Designing a nanobody against an enediyne antibiotic chromoprotein

The target is an enediyne antibiotic chromoprotein from Actinomycetes, possibly just one domain of it.

Target sequence: MKKPIRFMRVKAGLAVVAALGLAFSAASTASAGPHVIVTPSADLPATAEVTVEIYGFEPEEAVFVQQCATVKSSETVCHTSKETVLLNEEGEGTVQMTVRRVFVAHNEDGTSAGEIDCVAVDGCSVVVGNSEGGSAASISFQS

The binder is a nanobody, numbered sequentially along its chain rather than by an antibody scheme.

Starting sequence: EVQLVESGGGLVQAGGSLRLSCVASGIDLSLYLMAWYRQPPGNERDWVATIWRDQIKYADSVKGRFTVSRDNAKNTLYLQMNSLEPEDTATYYCWDFERNIWGQGTLVTVSS

In silico complex, binder last:
Amino acid sequence: MKKPIRFMRVKAGLAVVAALGLAFSAASTASAGPHVIVTPSADLPATAEVTVEIYGFEPEEAVFVQQCATVKSSETVCHTSKETVLLNEEGEGTVQMTVRRVFVAHNEDGTSAGEIDCVAVDGCSVVVGNSEGGSAASISFQS
Amino acid sequence: EVQLVESGGGLVQAGGSLRLSCVASGIDLSLYLMAWYRQPPGNERDWVATIWRDQIKYADSVKGRFTVSRDNAKNTLYLQMNSLEPEDTATYYCWDFERNIWGQGTLVTVSS
Repeated sequence: MKKPIRFMRVKAGLAVVAALGLAFSAASTASAGPHVIVTPSADLPATAEVTVEIYGFEPEEAVFVQQCATVKSSETVCHTSKETVLLNEEGEGTVQMTVRRVFVAHNEDGTSAGEIDCVAVDGCSVVVGNSEGGSAASISFQS
Repeated sequence: EVQLVESGGGLVQAGGSLRLSCVASGIDLSLYLMAWYRQPPGNERDWVATIWRDQIKYADSVKGRFTVSRDNAKNTLYLQMNSLEPEDTATYYCWDFERNIWGQGTLVTVSS
């Protein structure tokens, strides 16, 4: 019997949720890899609690969930805090988290990237993943 | 510097028991998701068990035979292995999820 092996490629793409919301519900069952749905994801107040649904990971895999921003040159910087989630036997999970329009971010090396305002950069997202890979879902805030 | 040191491996007869230890330094391991992995000779590293707060998960191949526990005062993670089979022969590693840090491993050999 093959054993599950926890390794995934990093996926840095953004899902276009607002325009194609119904299409994403259908695509979540396809042969796609890791997939993330955030509810609500648009017109968020400055501080919001969202539900993050996680699919398509390896069974009982550990992931972290964090808010990130895409900044100049398609660079991604992320909130200093992350939520750790242990996924179920289906490679799925759900977590509630607080997202913020304005947050302090850091680079991959742990150095400060300063304060990010999600309406002033290319966009913010909720990223779910680990050292083996991940997926992301876009979020947007009221101005 | 974060370090993880496994110990307690050795040679054991099939059906026997063994307890592995993972001593952590540089972190309080009770605050982080920790796991046991094993690497059979000539094979890939396989997941064995995970502990995160009050959640403990096991690979199907070890459920009912292996138990993870933690002693927070000693900053030590344990893997109690019972009803050992020759297929459990491997180098066993503990792992810190957030930092992606591994210990050096401890060898378990189960003879038939």

The site on the target comprises strand residues A62, V63, F64, T84 and L86, largely nonpolar, and loop residues K3, P4, I5, E60, K82, L87, N88 and E89. All structures and effects on binding here are computed, and none has been tested by experiment. Every edit is to the binder, and the starting design is the first best design so far.

Round 1. Carrying W52->N and Y58->F in CDR2, the complex is predicted to be far less stable than the starting one. Binder W52 lies against target T84 and L86, while Y58 only grazes target E60. The variant has no reliable placement on the target. Losing the broad tryptophan ring is a plausible cause, but the paired edits cannot be separated.

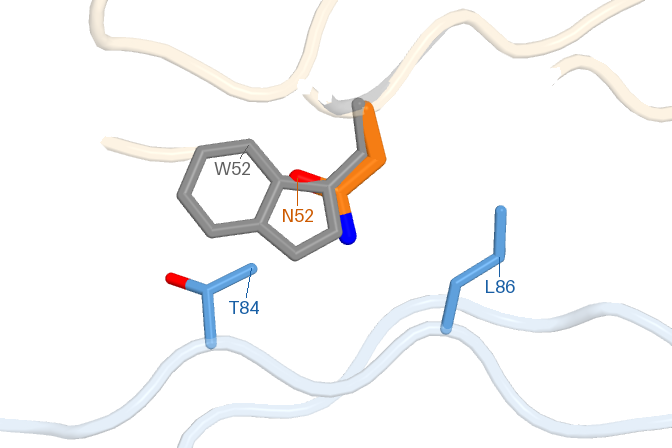
W52->N laid onto the earlier pose beside T84 and L86, with the old side chain gray, the new one orange and target residues blue. Each close-up shows one of several predicted models, with close polar atoms joined by dashes; the description keeps to bonds found in a majority of the models.

Round 2. For the Q55->I variant, also in CDR2, modelled binding is much worse. The glutamine only brushes target L86, yet with isoleucine the model cannot settle on a binding position. So slight a contact does not explain the loss.

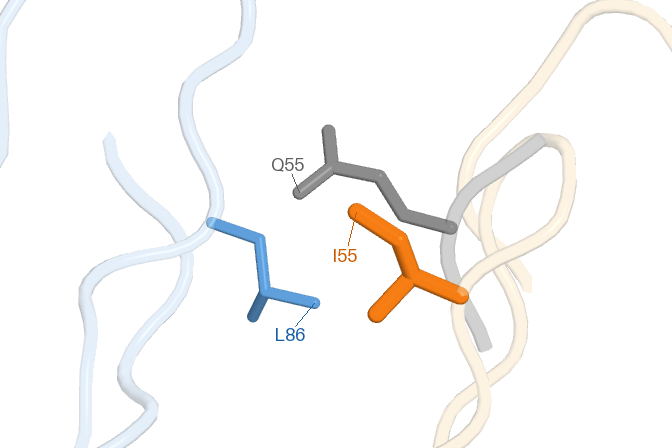
Q55->I beside target L86.

Round 3. With F97->I in CDR3, predicted binding suffers badly. The phenylalanine spreads across target A62, V63, F64, T84 and N130, and no dependable complex emerges once it is replaced. Isoleucine is also hydrophobic, so this patch probably needs the reach and flat face of the ring.

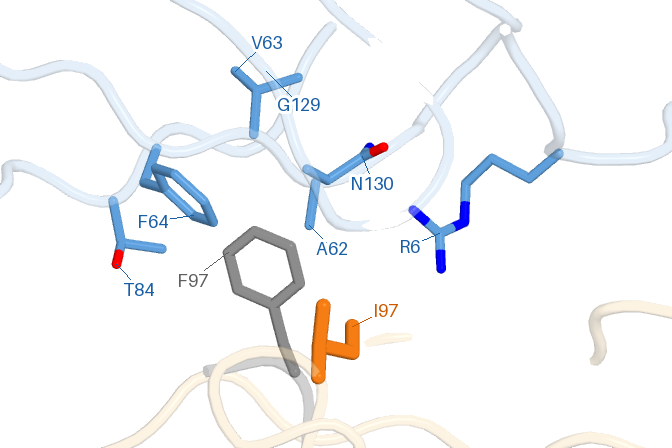
F97->I laid onto the earlier pose, near target A62, V63, F64, T84 and N130.

Round 4. M34->I in CDR1 and K57->Y in CDR2 bring a large increase in predicted binding. Position 34 makes no lasting target contact with either residue. Y57 keeps the lysine's contacts with target E60 and L86 and also reaches E89. The binder shifts, and its Q55 now rests on L86 and hydrogen bonds to that residue's backbone. A ring may cover this surface better than a flexible lysine, though I34 could contribute indirectly. Both edits are carried forward in the new best design so far.

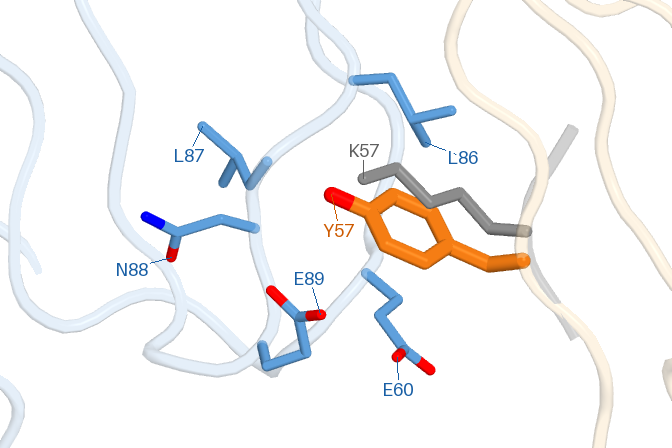
K57->Y among target E60, L86, L87, N88 and E89.

Round 5. Under Y57->R, predicted affinity goes down. Arginine still touches target E60 and L86, adding a salt bridge to E60 and a hydrogen bond to the L87 backbone. However, the binder moves, the E89 contact disappears, and binder Q55 loses its hydrogen bond to L86. The new polar bonds apparently do not repay these losses, and Y57 stays.

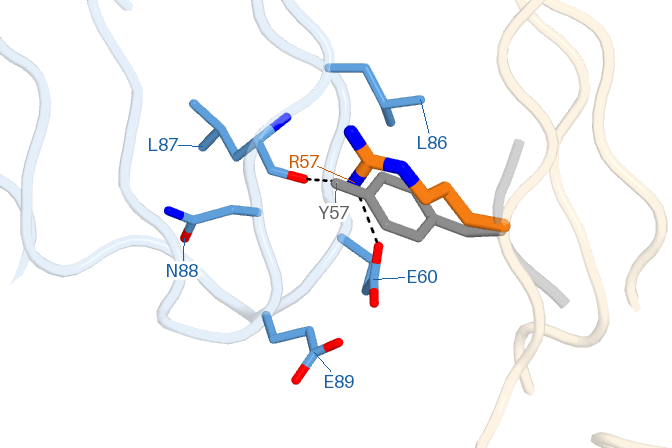
Y57->R near target E60, L86, L87 and E89.

Round 6. Carrying E98->Y in CDR3, the modelled complex appears about as stable as the best design so far. The glutamate lies against target F64, and tyrosine, in a shifted pose, touches both F64 and K82. Extra contact here brings no evident gain, so E98 is retained.

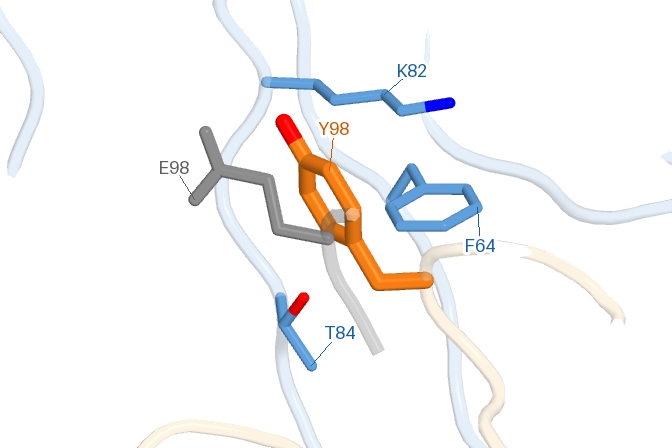
E98->Y near target F64, K82 and T84.

Round 7. The variant with Q55->I and Y57->S is predicted to bind much worse. Isoleucine cannot make the glutamine's side-chain hydrogen bond to target L86, and serine is too short to span E60, L86 and E89 as tyrosine does. No convincing pose remains. Q55->I was damaging alone in round 2, so the share due to serine is unknown.

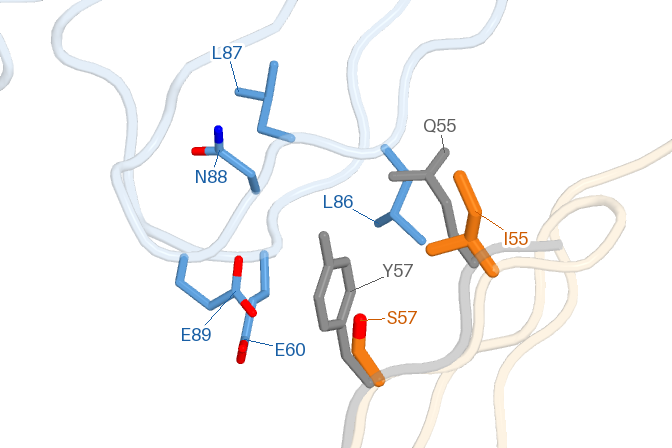
Y57->S and Q55->I laid onto the earlier pose, near target E60, L86 and E89.

Round 8. With W52->H, computed binding suffers. Histidine still meets target T84 and L86, and as the binder shifts, its E98 gains a hydrogen bond to T84. The smaller, more polar ring probably covers this surface less well. The edit is dropped.

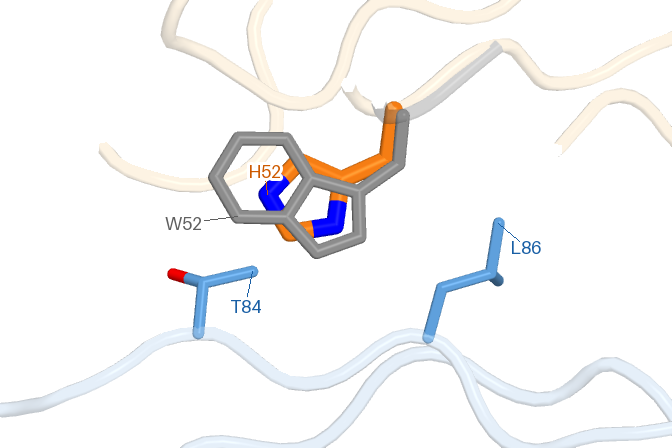
W52->H beside target T84 and L86, with the old binder laid onto the new pose.

Round 9. W52->Y gives an increase in predicted binding. Tyrosine keeps the contacts with target T84 and L86 and, in an adjusted pose, adds a hydrogen bond to the T84 backbone. It seems to combine enough nonpolar surface with a well-placed polar group. This variant becomes the best design so far.

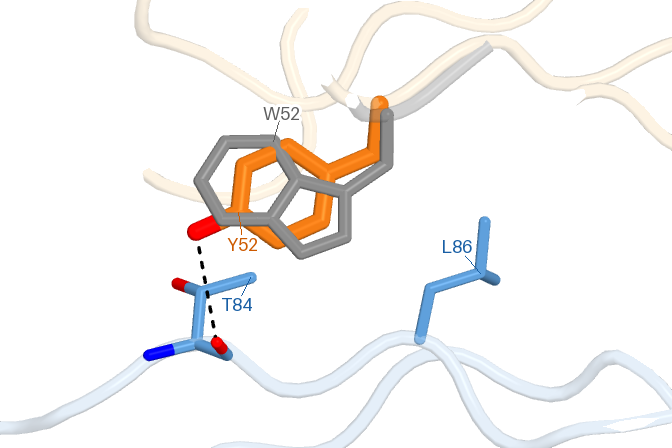
W52->Y beside target T84 and L86, with the old binder laid onto the new pose.

Round 10. Under F97->I and E98->D, predicted affinity falls steeply. Binder F97 covers target A62, V63, F64 and T84, and E98 touches F64. With both shortened, the binder's position becomes uncertain. Round 3 suggests that losing the ring could suffice, which leaves the effect of aspartate unresolved.

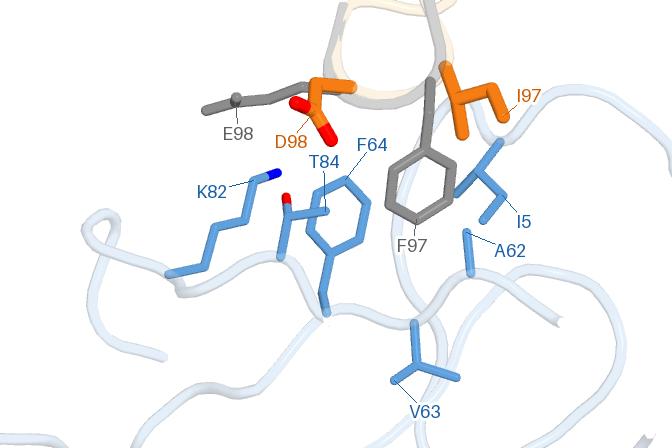
F97->I and E98->D laid onto the earlier pose, near target A62, V63, F64 and T84.

Round 11. Carrying Y52->F and the CDR3 edit N100->K, the complex is predicted to be less stable than the best design so far. Phenylalanine still lies against target T84 and L86 but lacks the hydroxyl, and the backbone hydrogen bond is gone. N100 has no persistent target contact, whereas K100 skims F64 in a shifted pose. Either edit could be responsible, and neither is kept.

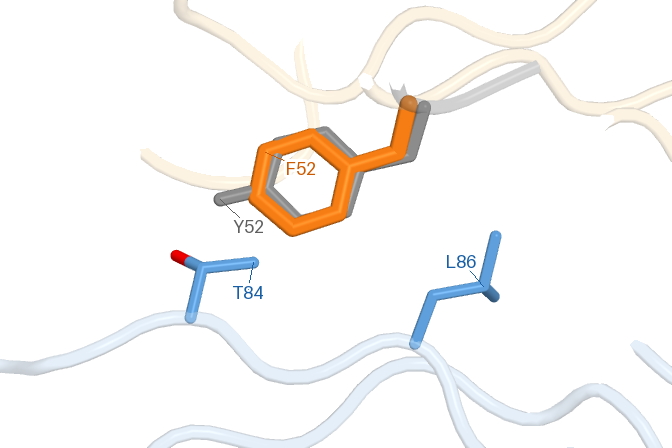
Y52->F beside target T84 and L86.

Round 12. For the variant with N100->K alone, modelled binding is much worse. Again the binder shifts and the lysine only skims target F64, which does not explain such a drop. Since this edit alone fares worse than the pair, round 11 cannot establish the worth of the Y52 hydroxyl.

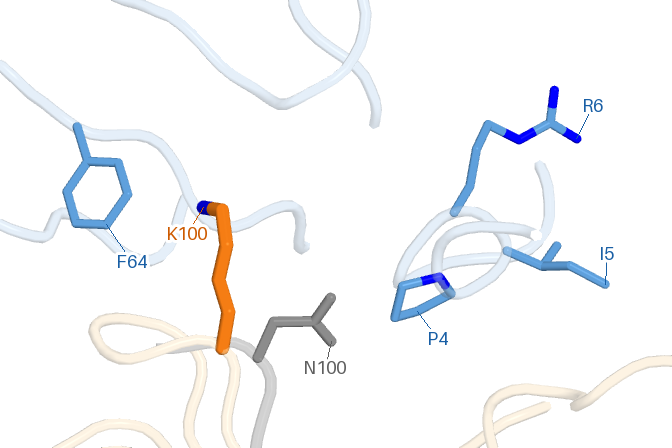
N100->K near target P4, I5, R6 and F64.

Round 13. With L33->T in CDR1, predicted binding suffers severely. Leucine sits against target A62, T84 and L86, between the patches covered by CDR2 and CDR3. The threonine variant finds no reliable pose, probably because a shorter, more polar side chain leaves this nonpolar center poorly filled.

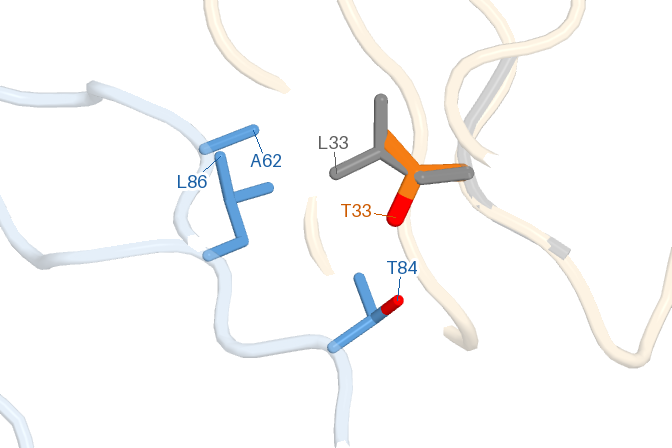
L33->T laid onto the earlier pose, near target A62, T84 and L86.

Round 14. Y57->R, now alongside Y52, produces a large decrease in predicted binding. Here Y57 touches target E60, L86, N88 and E89. Arginine keeps E60 and L86 and forms the E60 salt bridge, but gives up N88 and E89. The binder shifts, and its Q55 loses both its packing and its hydrogen bond at L86. As in round 5, charge pairing seems a poor trade for the fit that tyrosine supports.

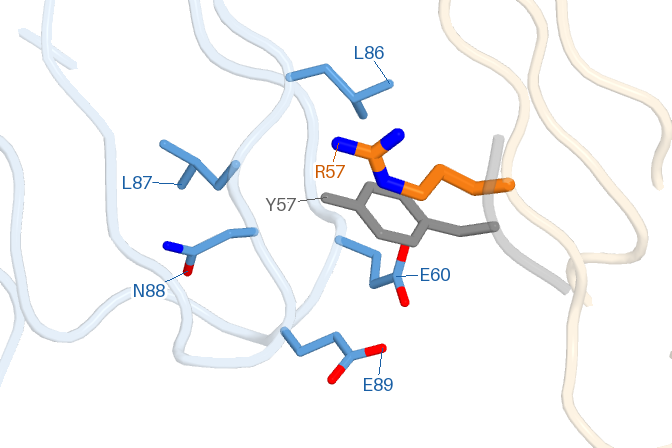
Y57->R among target E60, L86, N88 and E89.

Round 15. Under Y57->R and E98->K, predicted affinity goes down sharply. The edits remove the ring that spans the target's E60 and L86 to N88 and E89, and reverse a charge beside target F64. No trustworthy pose results. Arginine alone was already costly, so the lysine's part is unclear.

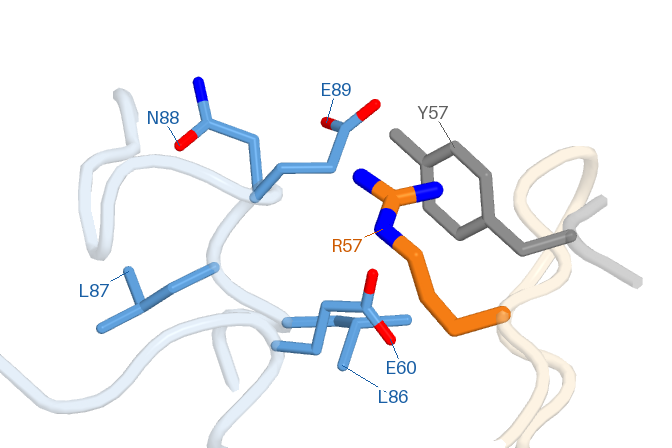
Y57->R near target E60, L86, N88 and E89.

The best design overall is that of round 9, carrying M34->I, W52->Y and K57->Y. It is predicted to bind far better than the start, with a confidently modelled interface.

Final sequence: EVQLVESGGGLVQAGGSLRLSCVASGIDLSLYLIAWYRQPPGNERDWVATIYRDQIYYADSVKGRFTVSRDNAKNTLYLQMNSLEPEDTATYYCWDFERNIWGQGTLVTVSS

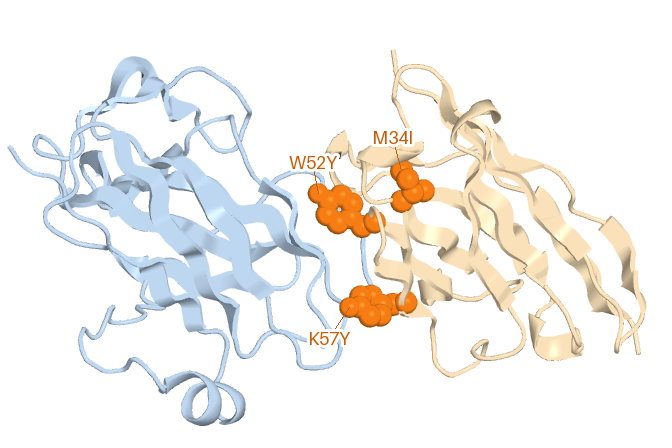
The whole final complex, with the target pale blue, the binder pale orange and side chains that differ from the start as orange spheres.

The predictions favor a binder that covers the target's exposed strands with sizeable nonpolar or aromatic side chains: leucine at 33 against A62, T84 and L86, and phenylalanine at 97 across A62, V63, F64 and T84. In CDR2 they favor tyrosine at 52 and glutamine at 55, which combine packing with hydrogen bonds to the target backbone at T84 and L86 respectively, and tyrosine at 57, reaching from L86 to the loop residues E60, N88 and E89. Binder T50 and W95 add contacts with target L86 and P4 but were never varied, and position 98 accepts glutamate or tyrosine. The predictions argue against threonine at 33, histidine at 52, isoleucine at 55 or 97, lysine at 100, and arginine at 57, even with its salt bridge to target E60.